The difficulty with this site is its mixed chemistry. Loops rich in acidic and small polar residues lie beside helices that expose greasy side chains, so a binder has to satisfy hydrogen-bonding groups and cover nonpolar surface with the same face. The target is an ankyrin repeat domain-containing protein from an unclassified Streptomyces, possibly just one domain of it, and the binder is a nanobody.

Target: MVADFSPAHQAVEMEDLDALGKLLDVGADVHEEHDGLSLLHHALDIAFNSDAECGEKQIDTVAFLLSRGADPTRRSGGGTGVSAEHMAFLADNARIFGMFAAWKREHGL

Starting nanobody: EVQLVESGGGLVQAGGSLRLSCVASGITIGGYAMAWYRQPPGNERDWVATITSFGTSYADSVKGRFTVSRDNAKNTLYLQMNSLEPEDTATYYCWDVRRRIWGQGTLVTVSS

Here is the predicted structure of the unmutated complex.
Amino acid sequence: MVADFSPAHQAVEMEDLDALGKLLDVGADVHEEHDGLSLLHHALDIAFNSDAECGEKQIDTVAFLLSRGADPTRRSGGGTGVSAEHMAFLADNARIFGMFAAWKREHGL
Amino acid sequence: EVQLVESGGGLVQAGGSLRLSCVASGITIGGYAMAWYRQPPGNERDWVATITSFGTSYADSVKGRFTVSRDNAKNTLYLQMNSLEPEDTATYYCWDVRRRIWGQGTLVTVSS
Repeated sequence: MVADFSPAHQAVEMEDLDALGKLLDVGADVHEEHDGLSLLHHALDIAFNSDAECGEKQIDTVAFLLSRGADPTRRSGGGTGVSAEHMAFLADNARIFGMFAAWKREHGL
Repeated sequence: EVQLVESGGGLVQAGGSLRLSCVASGITIGGYAMAWYRQPPGNERDWVATITSFGTSYADSVKGRFTVSRDNAKNTLYLQMNSLEPEDTATYYCWDVRRRIWGQGTLVTVSS
């Protein structure tokens, strides 16, 4: 059971935003980690390690997580990893990096 | 056929070091999130460390002592374990996070 995704991580894996939203509405932590990945890192791992078509499917998940308070500057693994913003920079994904830049402007960063 | 095969486990004194290997066949592990888990005797599997294309992360209990890495040319995942403690005694498993594949495990025993 420890290796099964949490319900929220399963929703990210399945691209099920309705399920994800319901979980967050009842108190799931938008910054929770499973396998050393936050929800946002998990979405980006799908997006960046798939062909280009699959990467586009995760844009809605990323936007949703940002709207629910996910912080793209937060480092995974309790600070031992990189931030989601850094992942987008390293992957050279201008669209997702641009979404994170917009988020930073909204939050005075 | 897809396999993950761990090796490098054994008996070691507290304060010692071991390097575990996980050789993948039938899949390429470069570019995919990979993790190490451990299962102490009579307990559940606990997350240890994760590596992605873009970085690594660690459980608090091993932070600063363990290092996860990989050699994509050898299709191999590694766990360098330093400053071992008796509490690190466990069967160690490599795990392919998204493809949901476990290795068979390698036993590490740390004696006091």

All structures and outcomes here are computed predictions about the interface, not measurements. Numbering runs sequentially along each chain and follows no antibody scheme. Each variant is built on and compared with the template, meaning the best design so far. Mutations are always in the binder.

## Thr50 to Arg

Mutating Thr50 to Arg is predicted to destabilize the complex greatly. In the template, this CDR2 threonine hydrogen-bonds to the backbone of target Asp35. The variant cannot be placed reliably on the target. Arginine might look attractive near an aspartate, but it is probably too long for a spot so close to the target's main chain.

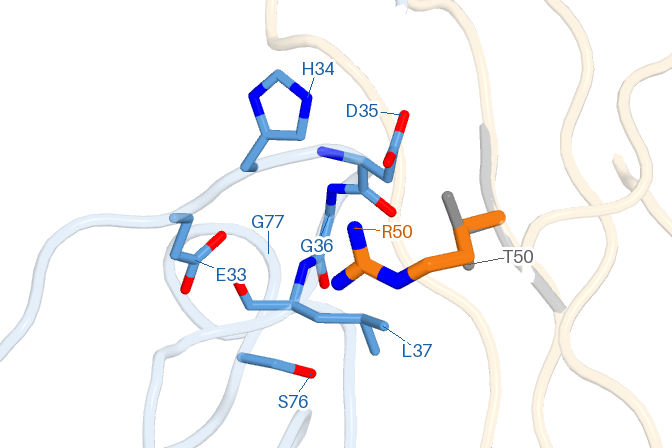
Thr50 to Arg, laid onto the template's pose near target Asp35, Gly36 and Leu37, with the old side chain gray, the new one orange and target residues blue. Only one of the repeated predictions is pictured each time, with dashes for its possible hydrogen bonds; the text counts only contacts that most of the models share.

## Ser57 to Asp

Swapping Ser57 to Asp is expected to make a much weaker binder. The CDR2 serine hydrogen-bonds to the backbone of target Gly36, and the variant has no dependable binding geometry. A larger, charged group plausibly fits poorly against this loop.

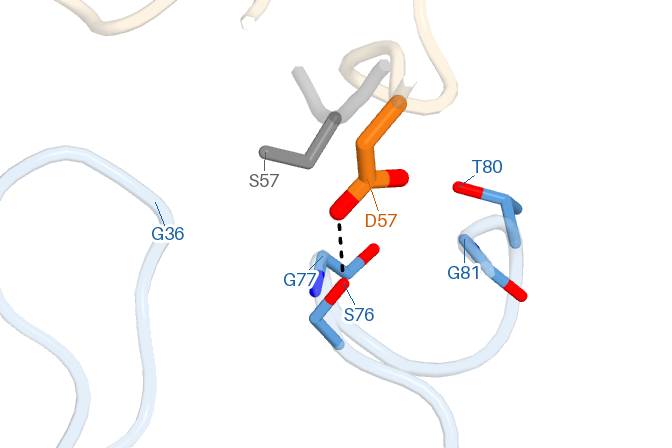
Ser57 to Asp near target Gly36, Ser76 and Gly77.

## Arg98 to Gly

After mutating Arg98 to Gly, the binder is predicted to bind more loosely. This CDR3 arginine forms a salt bridge with target Glu13 and rests against target Ile46. Glycine can supply neither the charge nor the carbon chain, which may be why its binding mode is uncertain.

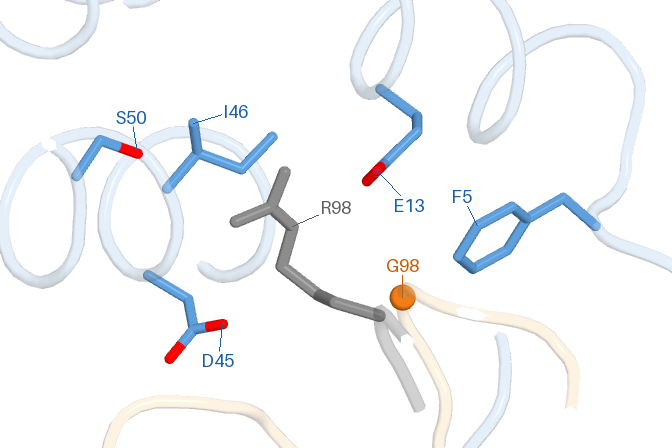
Arg98 to Gly near target Glu13 and Ile46.

## Gly31 to Ser and Arg98 to Leu

With Gly31 to Ser and Arg98 to Leu, the modelled complex seems far more loosely bound. No trustworthy arrangement emerges. In the template, the backbone of Gly31 in CDR1 hydrogen-bonds to target Asn49. Leucine at 98 could offer nonpolar contact to target Ile46 but cannot pair with Glu13. That loss is a reasonable suspect, though the mutations are not separated.

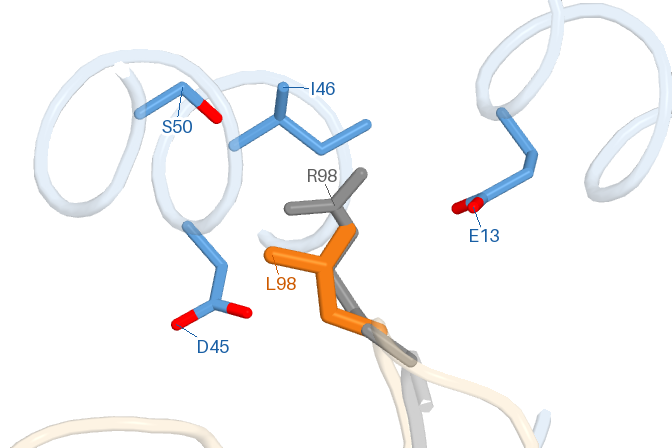
Arg98 to Leu near target Glu13 and Ile46.

## Ser57 to Lys

If we mutate Ser57 to Lys, the prediction is much looser binding. As with aspartate, the variant finds no convincing position on the target. Since both charges do badly, the likelier problem is replacing the small hydroxyl that reaches target Gly36.

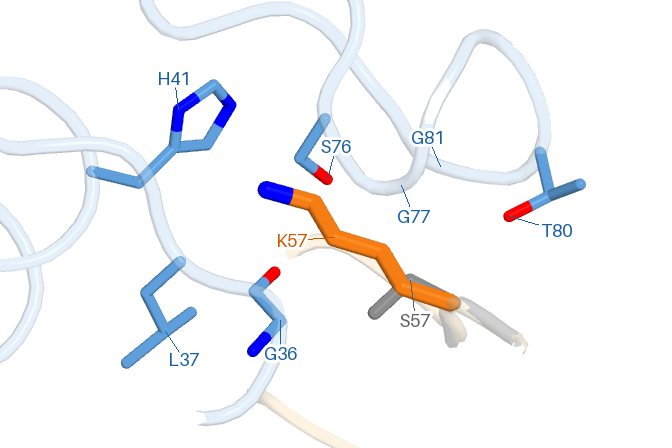
Ser57 to Lys, laid onto the template's pose near target Gly36, Ser76 and Gly77.

## Val97 to Ile

Mutating Val97 to Ile stabilizes the predicted complex. Valine in CDR3 contacts target Asp35, while isoleucine also reaches Phe5 and Leu37. The extra carbon appears to fill nonpolar space while keeping the branched shape. Binder Thr50 also gains contact with target Leu37, and binder Tyr58 with target Thr80. This variant becomes the template.

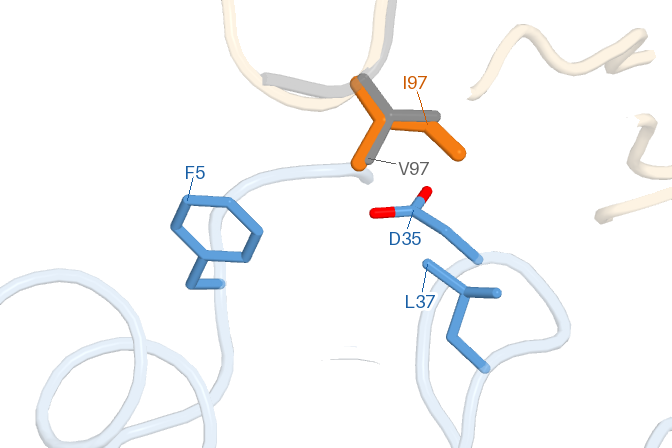
Val97 to Ile among target Phe5, Asp35 and Leu37.

## Thr56 to Asn

Swapping Thr56 to Asn gives what is predicted to be a much stronger binder. Either residue at this CDR2 position only grazes target Thr80, Gly81 and Val82, so its own contacts do not explain the gain.

The differences lie elsewhere. In CDR1, Tyr32 now hydrogen-bonds to target Ser50 and the backbone of Asn49, and the backbone of Ala33 bonds to target Asp45. Some packing by binder Tyr58, Trp95 and Ile97 is lost, including Ile97's contact with target Leu37. The nanobody may be settling slightly differently. Asn56 joins Ile97 in the template.

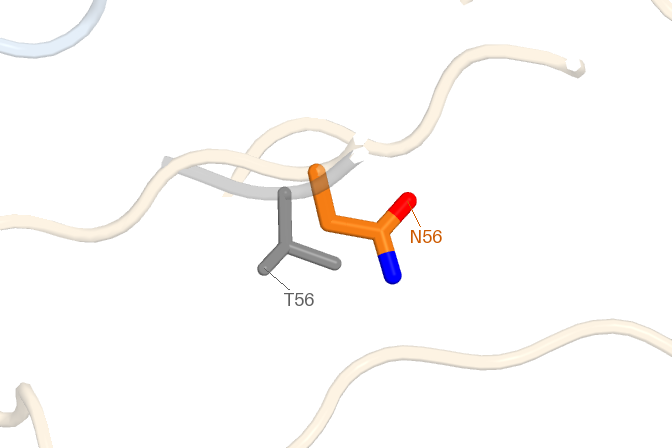
Thr56 to Asn, with no target residue close enough to be drawn.

## Ser57 to Gln

After mutating Ser57 to Gln, the binder is expected to bind far more loosely. Glutamine gives up the bond to target Gly36, instead hydrogen-bonding to Ser76 and lying against Ser76 and Gly77. Binder Trp95 and Trp102 gain contact with target Ala3, but Tyr32 loses its hold on target Asn49 and Ser50. Acidic, basic and neutral replacements have all done badly, which suggests that position 57 needs serine's small size.

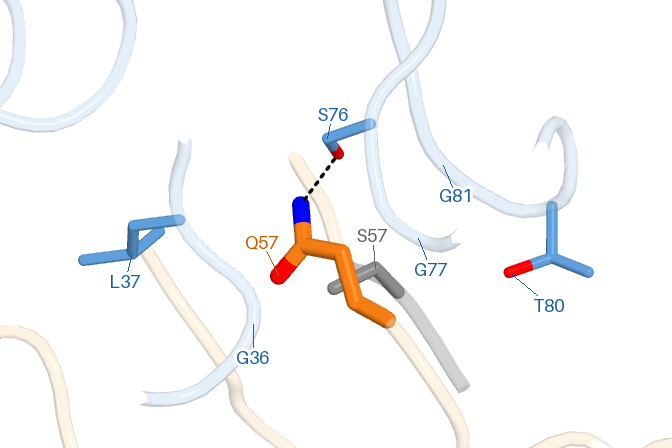
Ser57 to Gln near target Gly36, Ser76 and Gly77.

## Phe54 to Val

With Phe54 to Val, the predicted complex is much more loosely bound. The CDR2 phenylalanine covers a hydrophobic patch made of target Phe48, Met87, Leu90 and Ala91. Valine keeps the others but falls short of Phe48, and binder Tyr32 loses its bond to target Ser50. Being nonpolar is apparently not enough here without the ring's reach.

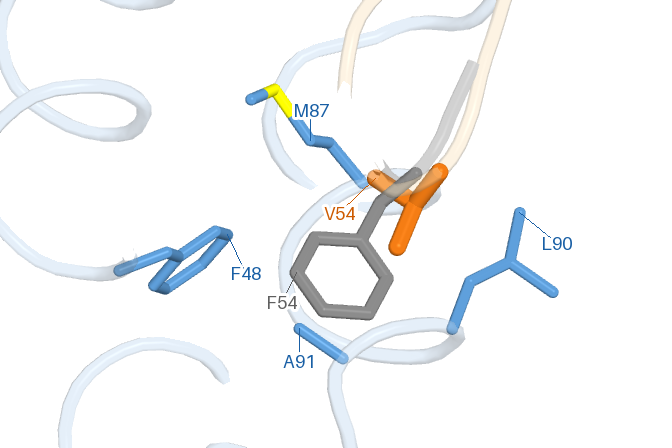
Phe54 to Val against target Phe48, Met87, Leu90 and Ala91.

## Ser53 to Pro and Asn56 to Thr

If we introduce Ser53 to Pro and Asn56 to Thr, we see much looser binding in the model. Both CDR2 positions make only glancing contact before and after, yet binder Tyr32 disengages from target Asn49 and Ser50. Its hydrogen bonds arrived with Asn56, so the reversal may account for this. Proline could also constrain the loop, and its share is unknown.

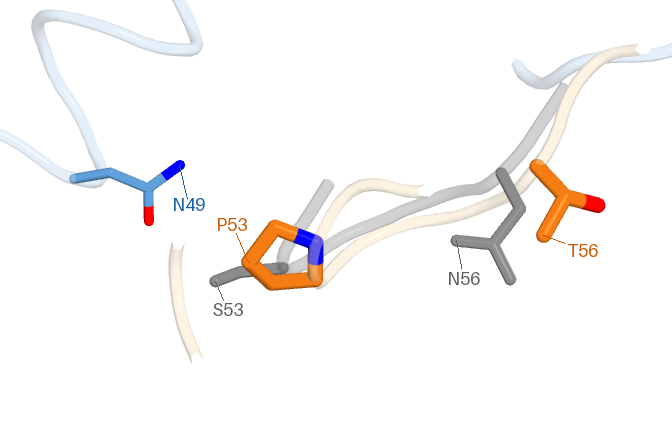
Ser53 to Pro and Asn56 to Thr, with target Asn49.

## Ile97 to His

Mutating Ile97 to His strongly destabilizes the computed complex. Histidine keeps isoleucine's contacts with target Phe5 and Asp35, adds Leu37 and His42, and hydrogen-bonds to Asp35 and His42. Elsewhere some contacts form, while binder Arg100 loses its packing against target Asp4 and binder Trp102 leaves target Val2.

The contacts alone do not explain such a drop. One possibility is that burying a polar ring costs more than its hydrogen bonds repay.

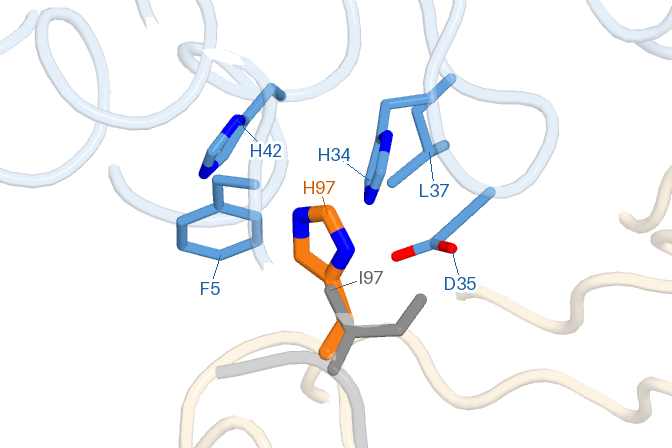
Ile97 to His among target Phe5, Asp35, Leu37 and His42.

## Thr50 to Arg and Tyr58 to His

Swapping in Thr50 to Arg and Tyr58 to His is predicted to leave a far weaker binder. The template's Thr50 contacts target Asp35 and Leu37, and the backbone of Tyr58 in CDR2 bonds to target Thr80. The variant cannot be positioned with confidence. Arg50 already did this alone, so we learn little about His58.

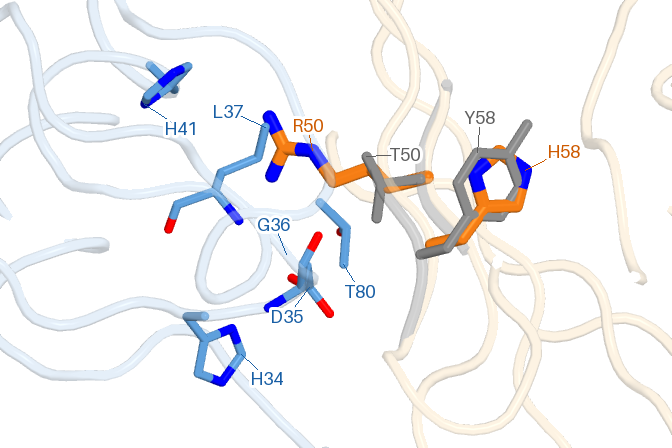
Thr50 to Arg and Tyr58 to His, laid onto the template's pose near target Asp35, Leu37 and Thr80.

## Tyr32 to Phe and Thr50 to Ile

After Tyr32 to Phe and Thr50 to Ile, predicted binding is much looser. No reliable complex is found. Both mutations remove a hydroxyl, at positions that hydrogen-bond to target Asn49 and Ser50 (binder Tyr32) and to the Asp35 backbone (binder Thr50). This variant alone cannot tell us which matters more.

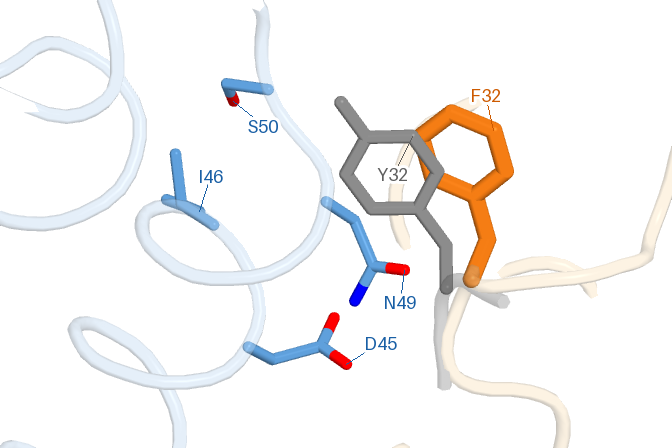
Tyr32 to Phe, laid onto the template's pose near target Asp45, Ile46, Asn49 and Ser50.

## Gly31 to Arg and Ser53 to Asn

With Gly31 to Arg and Ser53 to Asn, the modelled complex seems more tightly bound. Arg31 keeps glycine's backbone bond to target Asn49, lies against that residue and adds a hydrogen bond to its backbone. Asn53 hydrogen-bonds to Asn49 too, where serine only brushed it.

Binder Tyr32 trades its bond to the Asn49 backbone for packing against target Asp45 and Ile46. Surrounding Asn49 with polar partners plausibly helps, though neither mutation can be credited alone. Both enter the template.

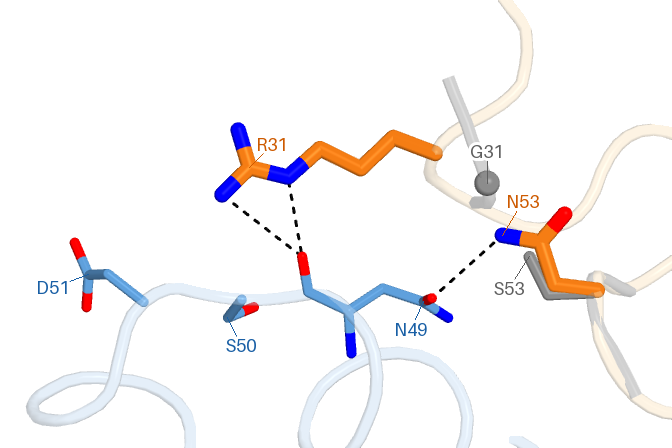
Gly31 to Arg and Ser53 to Asn near target Asn49, Ser50 and Asp51.

## Ile97 to Gly and Arg100 to Gln

If we introduce Ile97 to Gly and Arg100 to Gln, the expected result is much looser binding. Glycine all but abandons isoleucine's packing against target Phe5 and Asp35. Gln100, also in CDR3, still touches target Phe5 and bonds to Gln10, but lacks arginine's salt bridge with Asp35 and contact with Asp4. Binder Ser57 also loses its bond to target Gly36. Both the empty space and the missing charge could contribute.

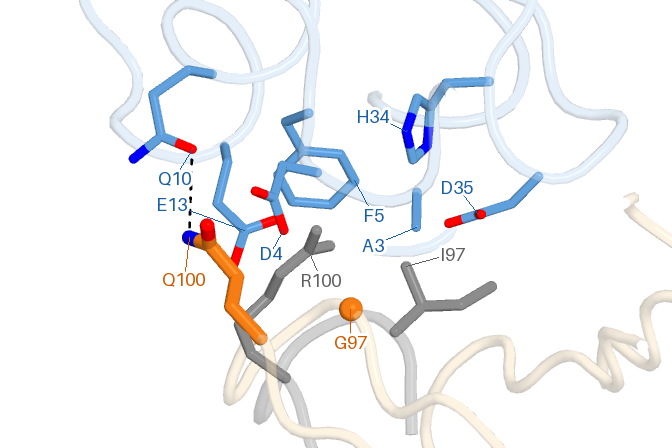
Ile97 to Gly and Arg100 to Gln near target Asp4, Phe5, Gln10 and Asp35.

## Ala33 to Val

Mutating Ala33 to Val is computed to destabilize the complex severely. Alanine hydrogen-bonds to target Asp45 through its backbone, and the variant has no well-defined placement. Valine has the same backbone groups, so its branched side chain probably prevents the close approach this bond needs.

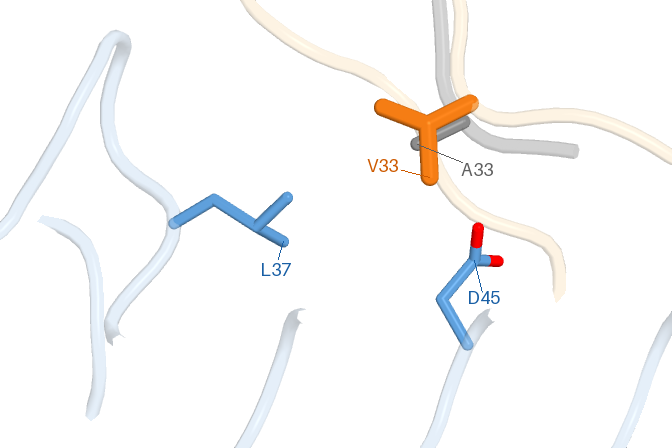
Ala33 to Val near target Leu37 and Asp45.

## Tyr32 to Phe

Swapping Tyr32 to Phe leaves a binder predicted to be about equally good. The ring still lies against target Asp45, Ile46 and Asn49, although the bond to Ser50 goes and binder Arg31 loses its packing against target Asn49. The hydroxyl seems dispensable here. That points toward Ile50 as the trouble in the earlier pairing, with the caveat that the template then lacked Arg31 and Asn53. The template keeps Tyr32.

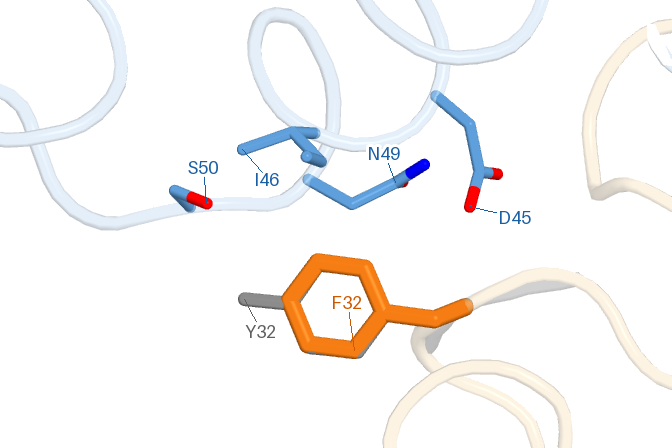
Tyr32 to Phe against target Asp45, Ile46, Asn49 and Ser50.

## What the predictions favor

The best design carries Gly31 to Arg, Ser53 to Asn, Thr56 to Asn and Val97 to Ile. It is predicted to bind far better than the starting nanobody, with a confidently modelled interface.

Best design: EVQLVESGGGLVQAGGSLRLSCVASGITIGRYAMAWYRQPPGNERDWVATITNFGNSYADSVKGRFTVSRDNAKNTLYLQMNSLEPEDTATYYCWDIRRRIWGQGTLVTVSS

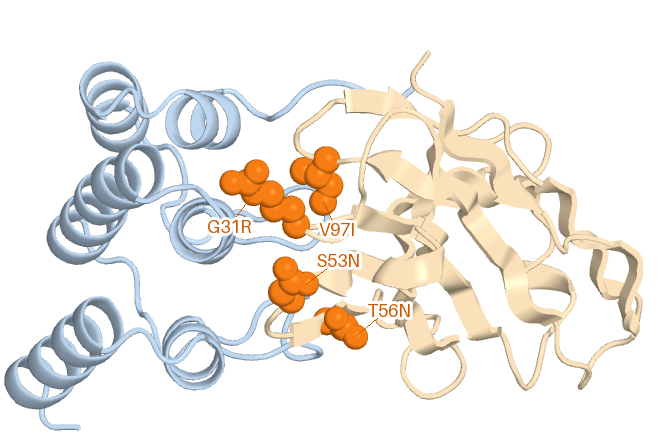
The whole final complex, with the target pale blue, the binder pale orange and side chains that differ from the start as orange spheres.

For the nonpolar surface, the predictions favor a large aromatic at binder position 54 over the patch around target Phe48, and isoleucine at 97 against target Phe5. At 32, either tyrosine or phenylalanine serves beside target Ile46.

For the polar surface, they favor Arg98 paired with target Glu13, Arg31 and Asn53 together around target Asn49 and, less certainly, Arg100 paired with target Asp35. Asn56 is strongly favored, apparently for an indirect reason.

Where the chains come close, they favor small residues: Thr50 and Ser57 bonding to the backbone of target Asp35 and Gly36, and Ala33 beside target Asp45. The changes to avoid are extra bulk at those positions, a smaller side chain at 54, a polar ring at 97 and loss of the charge at 98. As Gln57 and His97 show, a new hydrogen bond does not by itself mean better predicted binding.